Designing an antibody Fv against a bacterial ABM domain-containing protein

The target is a bacterial ABM domain-containing protein: MLSIRPLDPVVPIHQQLQCSESPVVLVNLFTVDQDDIPDLLRAWELDANWMKLRAGYISTQLHQAIGGSSMFLNYAVWESVERFREAFSHPDFANALGRYPSSALAMPHLFTKVAVPNICTV

The starting Fv, numbered sequentially along each chain, is: VH: QVQLVQSGAEVKKPGASVKVSCKASGYDFEDHALNWMRQAPGQGLEWMGWINPFFGITKYADKFQGRVTFTLDTSISTAYMELSRLRSDDTAVYYCAREVDRHTLKSYWGQGTLVTVSS VL: DVVMTQSPLSLPVTLGQPASISCRSSQSPLGSRGNILRHWYLQKPGQSPQLLIYKVSNRGSGVPDRFSGSGSGTDFTLKISRVEAEDVGVYYCMQEEDGILTFGQGTKLEIK

Structure prediction before any mutation:
């Protein structure tokens, strides 16, 4: 079953879920045993197929760490914190947790765009 | 060393509720979900459900849906199982258990808690 | 619902002789997208259940090599090459499907 810890223990994601930001980016970092990567990818596929049908879902992209690392980065975009909160509060979300291998750990956190002059825009 | 230590035996009357505790030590409590099982006298094991420390997300077996509640107190590394509207056929030993460690191939079960329901 | 069927349910064995317990799942793993794992547990008298075999054939920690598991599809088997007095107890097969656990009825092993 998937284990989940805050990426930021000072301001954990459950506090962020009380905010009213729109749009919002989910960054979810995974660690997993090397031998369990196929099971992680299968579980993530089923998880993502369910998530893409939720109201307020915009996009997702899974990234694999390089250099023999067994870490993964999911970058997902949602219309709002509220829509994201509704999706993971859905009773059927529990089914996604049970599909992951026991070595899988997720560290999610929510972000918004920041404008930096001459570098990036919101 | 991983340990799961459960609360003591309880005697209850039909219609009451019981709350069994499971205190974990020897690992990071937030890293693993806990399963609850029961075993009626002379009978086999029956899965009741699990609780994940992430927001206390739960899955209940259909048979227990609506009568059982799992909760956590992460500050003391303790899980709870509450079963309501008790009947005589709820007499059983109740177990908490963690997932098998895939690398060490060790299982971790509490010692069990006898709940007796009699008038 | 998945049903796990064990045979036999009672197994008297002479000390030093082999024993075999079979388990059949009502669910075929073939073509399933679900993560299906199959295990064996031993509950010795007065004790909590303990892992005996993980994922069909992998012995749990501290389990003697006289215990072996095998199987494919819906059928899997636990074998004890030579039964010892310490092997007395109830043997359970169990299926894990995406975090949902289903136990067999149990097989009580006794020395006759």
């Amino acid at each position: 079953m998937l284990s989940i810890r805050p990426l930021d223990p000072v301001v954990p994601i459950h506090q962020q879920l009380q905010c009213s930001e729109s749009p919002v980016v989910l960054v979810n970092l995974f660690t997993v045993d090397q031998d369990d990567i196929p099971d992680l990818l299968r579980a993530w596929e089923l998880d993502a197929n369910w998530m893409k049908l939720r109201a307020g879902y915009i996009s997702t992209q899974l990234h694999q760490a390089i250099g023999g690392s067994s870490m993964f980065l999911n970058y997902a975009v949602w219309e709002s914190v509220e829509r994201f909160r509704e999706a993971f509060s859905h009773p059927d979300f529990a089914n996604a947790l049970g599909r992951y291998p026991s070595s899988a750990l997720a560290m999610p956190h929510l972000f918004t765009k920041v404008a930096v002059p001459n570098i990036c825009t919101v | 060393q991983v340990q799961l230590v459960q609360s003591g035996a309880e005697v209850k009357k039909p219609g009451a509720s019981v709350k069994v505790s499971c205190k974990a030590s020897g690992y990071d409590f937030e890293d693993h979900a806990l399963n609850w099982m029961r075993q009626a006298p002379g009978q086999g094991l029956e899965w009741m459900g699990w609780i994940n420390p992430f927001f206390g997300i739960t899955k209940y077996a259909d048979k227990f849906q609506g009568r059982v509640t799992f909760t956590l107190d992460t500050s003391i590394s303790t899980a709870y199982m509450e079963l309501s509207r008790l009947r005589s056929d709820d007499t059983a030993v109740y177990y908490c258990a963690r997932e098998v460690d895939r690398h060490t191939l060790k299982s971790y079960w509490g010692q069990g808690t006898l709940v007796t329901v009699s008038s | 619902d998945v049903v796990m069927t064990q045979s036999p349910l009672s197994l008297p064995v002479t000390l030093g002789q082999p024993a075999s317990i079979s388990c059949r799942s009502s669910q075929s793993p073939l073509g399933s997208r679900g993560n299906i794992l199959r295990h064996w547990y031993l509950q010795k008298p007065g004790q909590s259940p303990q892992l005996l075999i993980y994922k069909v054939s992998n012995r749990g920690s501290g389990v003697p090599d006289r215990f072996s598991g095998s199987g494919s599809g819906t059928d899997f088997t636990l074998k004890i090459s030579r039964v010892e007095a310490e092997d007395v107890g109830v043997y359970y097969c169990m299926q894990e499907e995406d975090g949902i656990l289903t136990f067999g009825q149990g097989t009580k092993l006794e020395i006759k």

All structures and binding effects described here are computed predictions, not experimental measurements.

1. Problem: If we make VH Ala33Arg/Asn52Val in the starting design, do we lose affinity? Solution: No, predicted affinity rises greatly, and this candidate becomes the reference for comparison and further replacements. Arg33 lies against target Met1, as alanine did. Val52 gives up a hydrogen bond to the target's Leu2 backbone and only grazes its Met1 and Leu97. The pose shifts, bringing VH Asp31 and Phe54 against target Arg5, which may explain the gain.

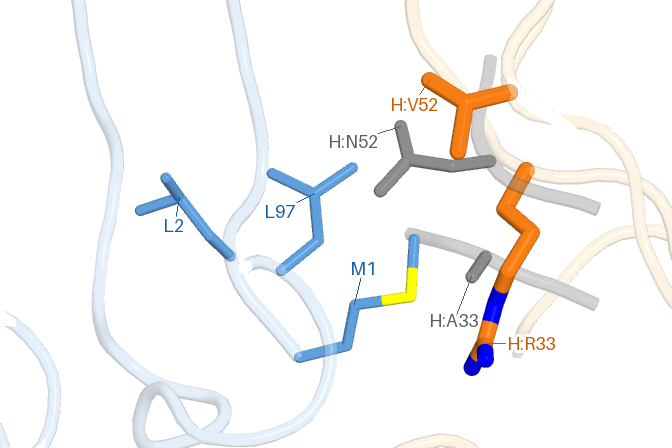
VH Ala33Arg/Asn52Val, with old side chains gray, new ones orange, and target Met1, Leu2 and Leu97 blue. Only one of the repeated predictions is pictured each time, with dashes for its possible hydrogen bonds; the text counts only contacts that most of the models share.

2. Problem: Is the VH Thr58Arg/Lys59Arg/Arg102Gly candidate a stronger binder than the reference? Solution: No, it is predicted to be far weaker. Position 58 stays marginal, Arg59 loses lysine's hydrogen bond to target Asn95, and Gly102 loses the salt bridge to target Asp33 and contact with Ser103. These polar losses probably matter.

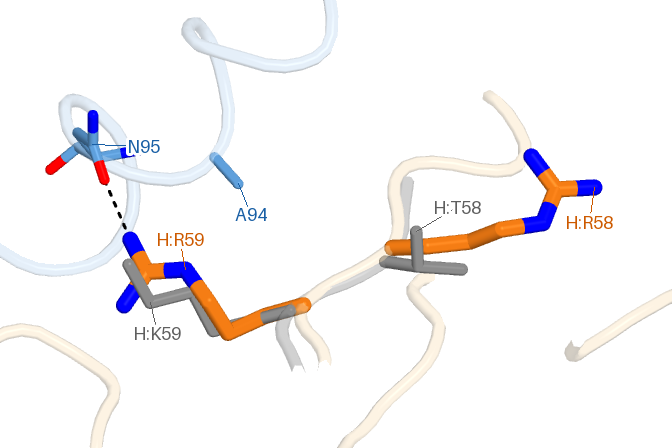
VH Thr58Arg/Lys59Arg beside target Ala94 and Asn95.

3. Problem: Is binding better after VL Ser32Gln/Leu37Phe, or not? Solution: It is not; modelled binding is much worse. Neither residue at 32 holds the target steadily, while Phe37 keeps target Ser102 and adds Pro101. The contacts do not explain the drop.

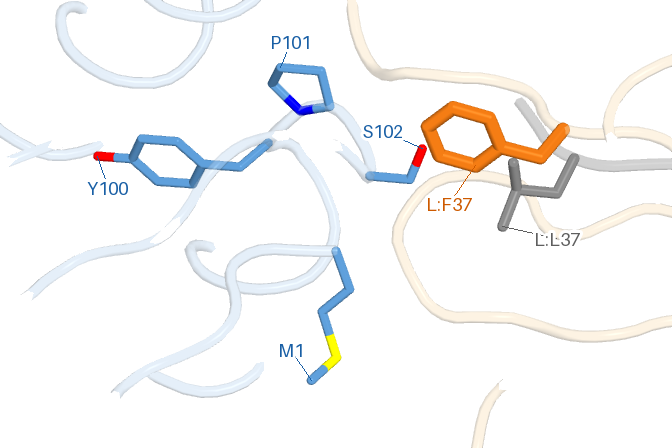
VL Leu37Phe near target Tyr100, Pro101 and Ser102.

4. Problem: If we make VH Glu30Thr/Trp50Tyr and VL Lys55Thr, do we lose affinity? Solution: No, predicted affinity holds, and the reference stays. The smaller Tyr50 keeps target Met1 but leaves Ala94, suggesting that either aromatic ring can serve. The other two positions had only faint contacts to lose.

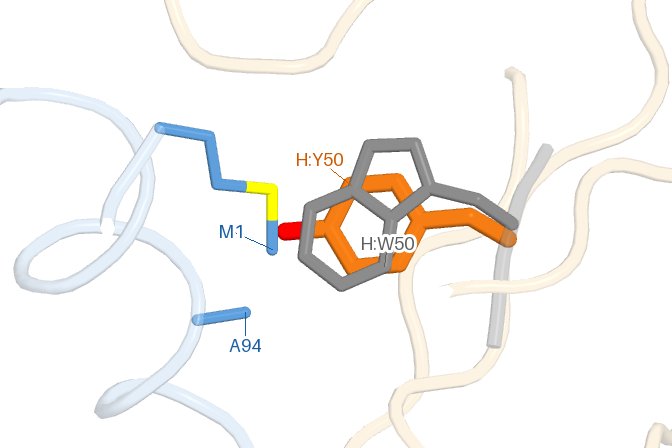
VH Trp50Tyr with target Met1 and Ala94.

5. Problem: Is the candidate with VH Phe55Leu and VL Asp98Asn stronger than the reference? Solution: No, it is computed to be equivalent and is not kept. Leu55 preserves hydrophobic contact with target Ile4 and Phe88, though not Ile13. Asn98, like aspartate, merely brushes target Gly98 and Arg99.

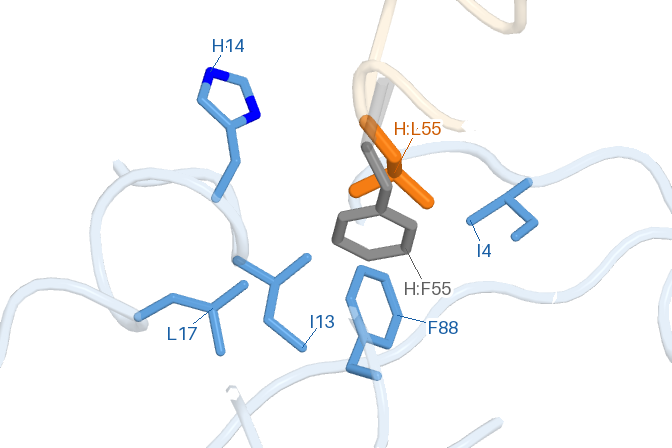
VH Phe55Leu among target Ile4, Ile13 and Phe88.

6. Problem: Is binding better after VH Arg33Val/Glu99Gln, or not? Solution: It is predicted to be far worse. Val33 still meets target Met1, and position 99 trades a faint contact with target Ser3 for one with Met1. Removing two charges may matter, but the contacts give no clear cause.

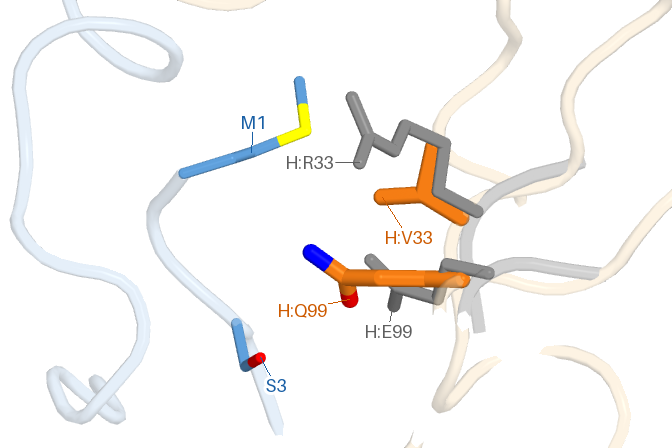
VH Arg33Val/Glu99Gln beside target Met1 and Ser3.

7. Problem: If we make VH Phe55Tyr and VL Ser32Arg, do we lose affinity? Solution: Yes, expected affinity falls. Tyr55 keeps target Ile4 and Ile13 but loses Phe88, while Arg32 just reaches target Asp39. A hydroxyl may suit the hydrophobic patch poorly, although tyrosine is not tested alone.

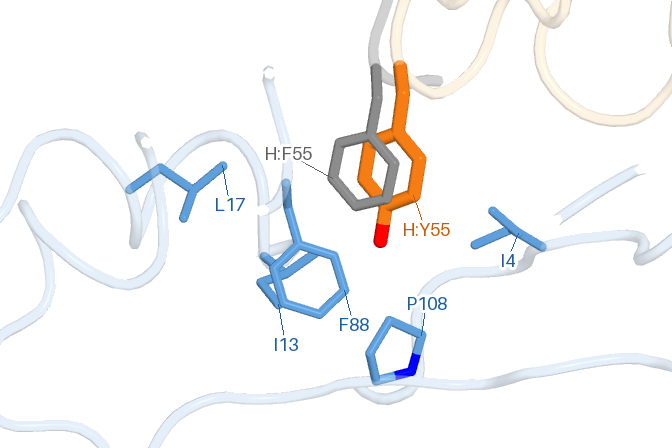
VH Phe55Tyr among target Ile4, Ile13 and Phe88.

8. Problem: Is the candidate with VH Glu30Asp and VL Arg33Lys stronger than the reference? Solution: No, predicted binding is equivalent, so neither replacement is adopted here. Both conserve charge and remain peripheral: Asp30 skims target His14 as glutamate did, and Lys33 gains only light contact with target Arg42 and Leu46.

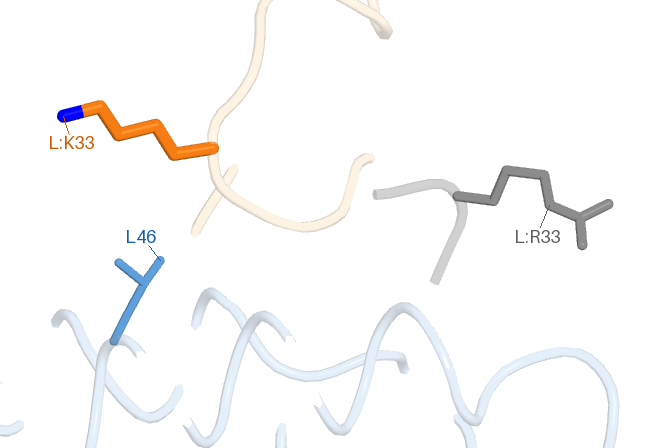
VL Arg33Lys near target Leu46, with the old binder laid onto the new pose.

9. Problem: Is binding better after VH Glu30Asp/Phe54Leu and VL Asp98Leu, or not? Solution: Better, yes, in the prediction, and this becomes the reference. Asp30 now hydrogen-bonds to target His14 and rests against Pro6. Leu54 keeps the ring's partners and adds target His14. Leu98 settles against target Arg99, whose long side chain offers nonpolar surface. Together these gains apparently outweigh a lost salt bridge between VH Asp31 and target Arg5.

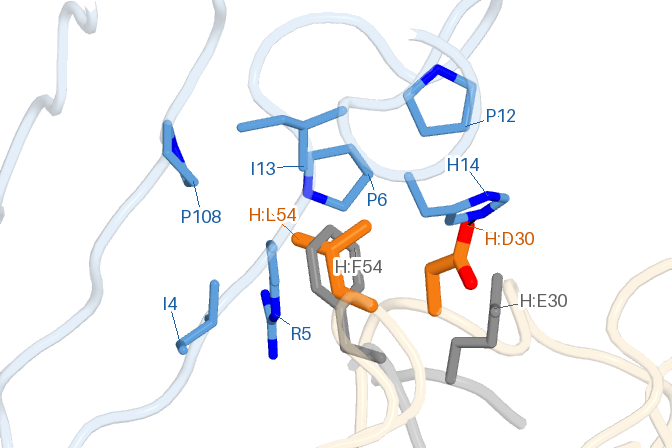
VH Glu30Asp/Phe54Leu with target Ile4, Arg5, Pro6, Ile13 and His14.

10. Problem: If we make VL Ser32Tyr/Lys55Thr, do we lose affinity? Solution: No, modelled affinity is about the same, and the reference stands. Tyr32 exchanges serine's hydrogen bond to target Asp39 for broader packing across Asp39, Arg42 and Arg99, perhaps an even trade. Thr55 loses only a glancing contact with target Ser102.

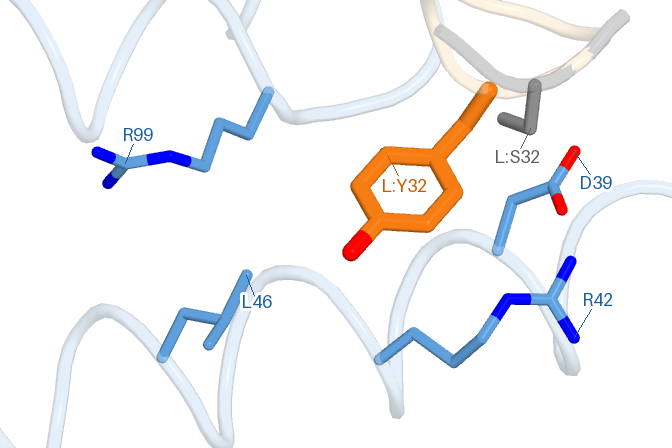
VL Ser32Tyr with target Asp39, Arg42 and Arg99.

11. Problem: Is the candidate with VH Phe55Leu and VL Arg33Lys stronger than the reference? Solution: Yes, it is predicted to be stronger and becomes the reference. Leu55 keeps target Ile4 and Ile13 but releases Leu17, Phe88 and Pro108, while position 33 still grazes target Asp39. VH Leu54 picks up target Pro108, and VH Lys59 gains target Ala94. Both replacements appeared earlier in neutral candidates, so the benefit may depend on neighbours such as VH Leu54.

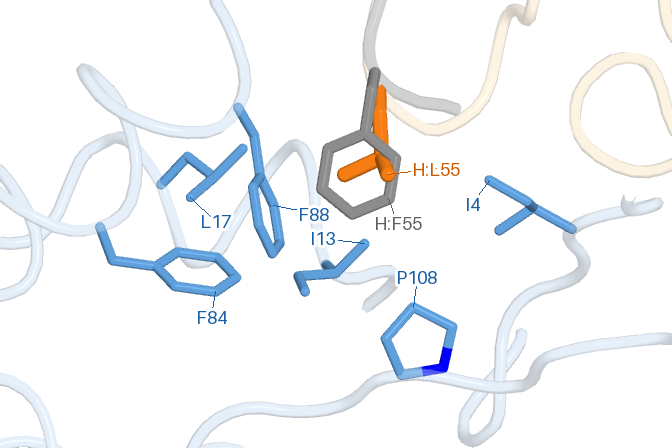
VH Phe55Leu among target Ile4, Ile13, Leu17, Phe88 and Pro108.

12. Problem: Is binding better after VH Leu55Ile/Arg102Met and VL Leu37Val, or not? Solution: It is not; computed binding is worse. Ile55 swaps target Ile13 for Phe88, and the shorter Val37 nearly loses target Ser102. Met102 still touches target Ser103 but cannot form the salt bridge to Asp33, a plausible cost shared with candidate 2.

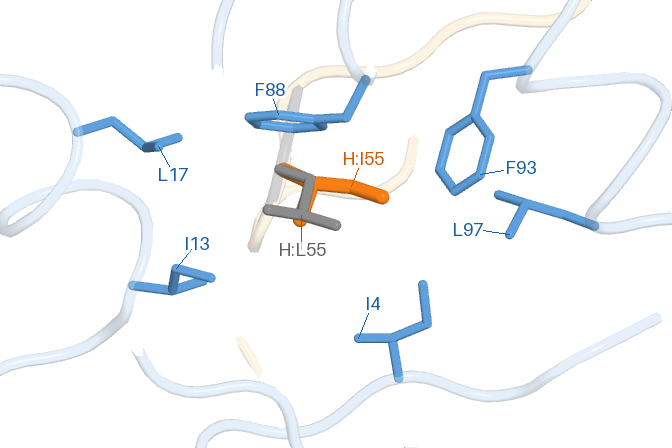
VH Leu55Ile among target Ile4, Ile13 and Phe88.

13. Problem: If we make VL Ser32Thr/Asn35Asp, do we lose affinity? Solution: No, predicted affinity is kept, as is the reference. Position 35 moves its hydrogen bonding from the target's Arg99 backbone to its Ser102. Thr32 leaves target Asp39, and VL Gly34 loses backbone hydrogen bonds, so gains and losses may cancel.

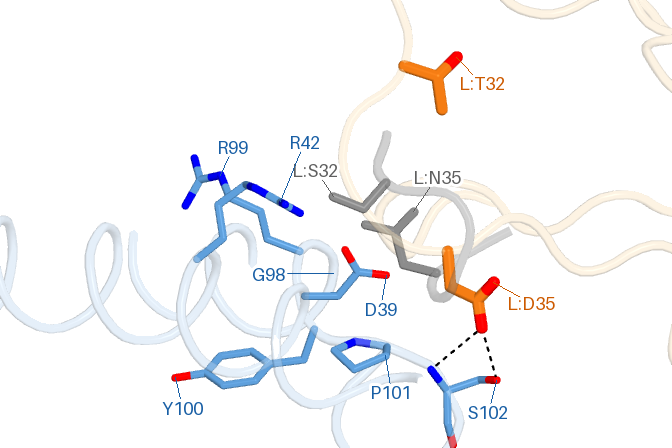
VL Ser32Thr/Asn35Asp with target Asp39, Arg99, Pro101 and Ser102.

14. Problem: Is the VL Lys33Arg/Leu98His candidate stronger than the reference? Solution: No, it is expected to be weaker. Arg33 remains peripheral, His98 loses leucine's packing against target Arg99, and VL Ser32 and Gly34 lose contacts with target Asp39. Either loosened site could contribute.

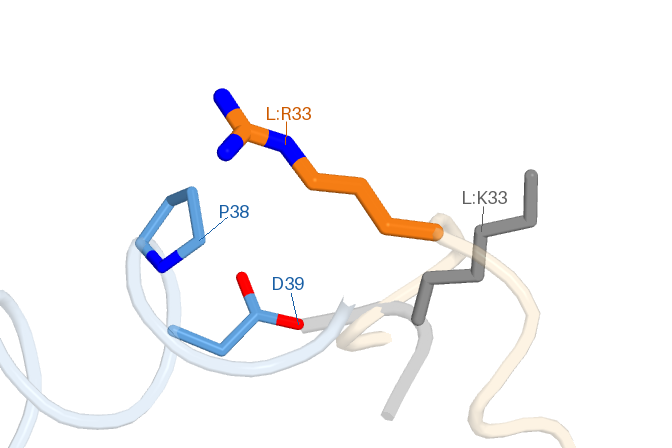
VL Lys33Arg near target Pro38 and Asp39.

15. Problem: Is binding better after VH Arg33Gly/His103Arg, or not? Solution: It is worse in the prediction. Position 103 has no stable target contact either way. Glycine has no side chain to rest against target Met1, making position 33 the likelier cause, though VL contacts also rearrange.

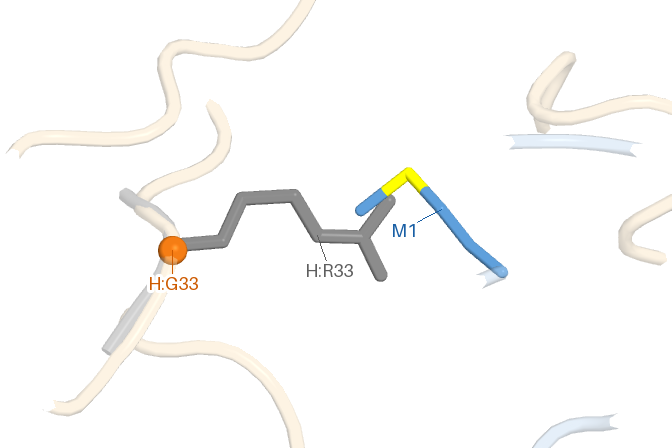
VH Arg33Gly beside target Met1.

Candidate 11 is the best overall, with a confidently modelled interface and far better predicted binding than the start. It carries VH Glu30Asp/Ala33Arg/Asn52Val/Phe54Leu/Phe55Leu and VL Arg33Lys/Asp98Leu: VH: QVQLVQSGAEVKKPGASVKVSCKASGYDFDDHRLNWMRQAPGQGLEWMGWIVPLLGITKYADKFQGRVTFTLDTSISTAYMELSRLRSDDTAVYYCAREVDRHTLKSYWGQGTLVTVSS VL: DVVMTQSPLSLPVTLGQPASISCRSSQSPLGSKGNILRHWYLQKPGQSPQLLIYKVSNRGSGVPDRFSGSGSGTDFTLKISRVEAEDVGVYYCMQEELGILTFGQGTKLEIK

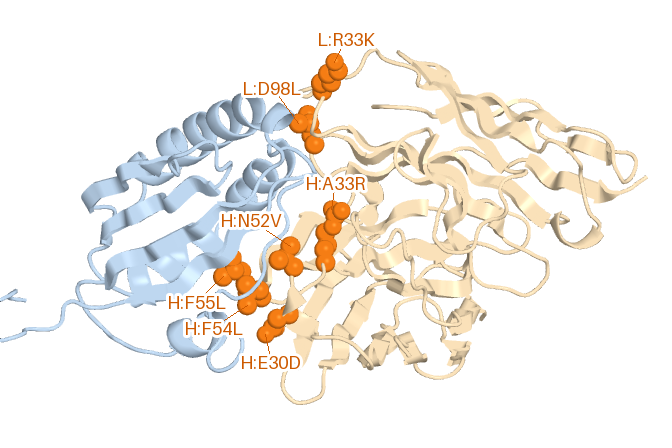
The final complex, with the target pale blue, the binder pale orange and side chains that differ from the start as orange spheres.

Because replacements always come in groups, preferences at single positions are inferences. The predictions favor an aliphatic cluster: VH Val52, Leu54 and Leu55 around target Ile4, the leucines also reaching Ile13, and VH Ile57 against target Phe93, Ala94 and Leu97. At target Met1, they favor VH Arg33 with an aromatic residue at VH 50.

Around this core, they favor polar partners: VH Asp30 for target His14, VH Lys59 for target Asn95, and positively charged VH Arg102 for target Asp33. Leucines at VL 37 and 98 suit target Ser102 and Arg99. The predictions disfavor combinations that remove VH Arg33 or Arg102, put tyrosine at VH 55, or replace either of those VL leucines, even when new contacts appear.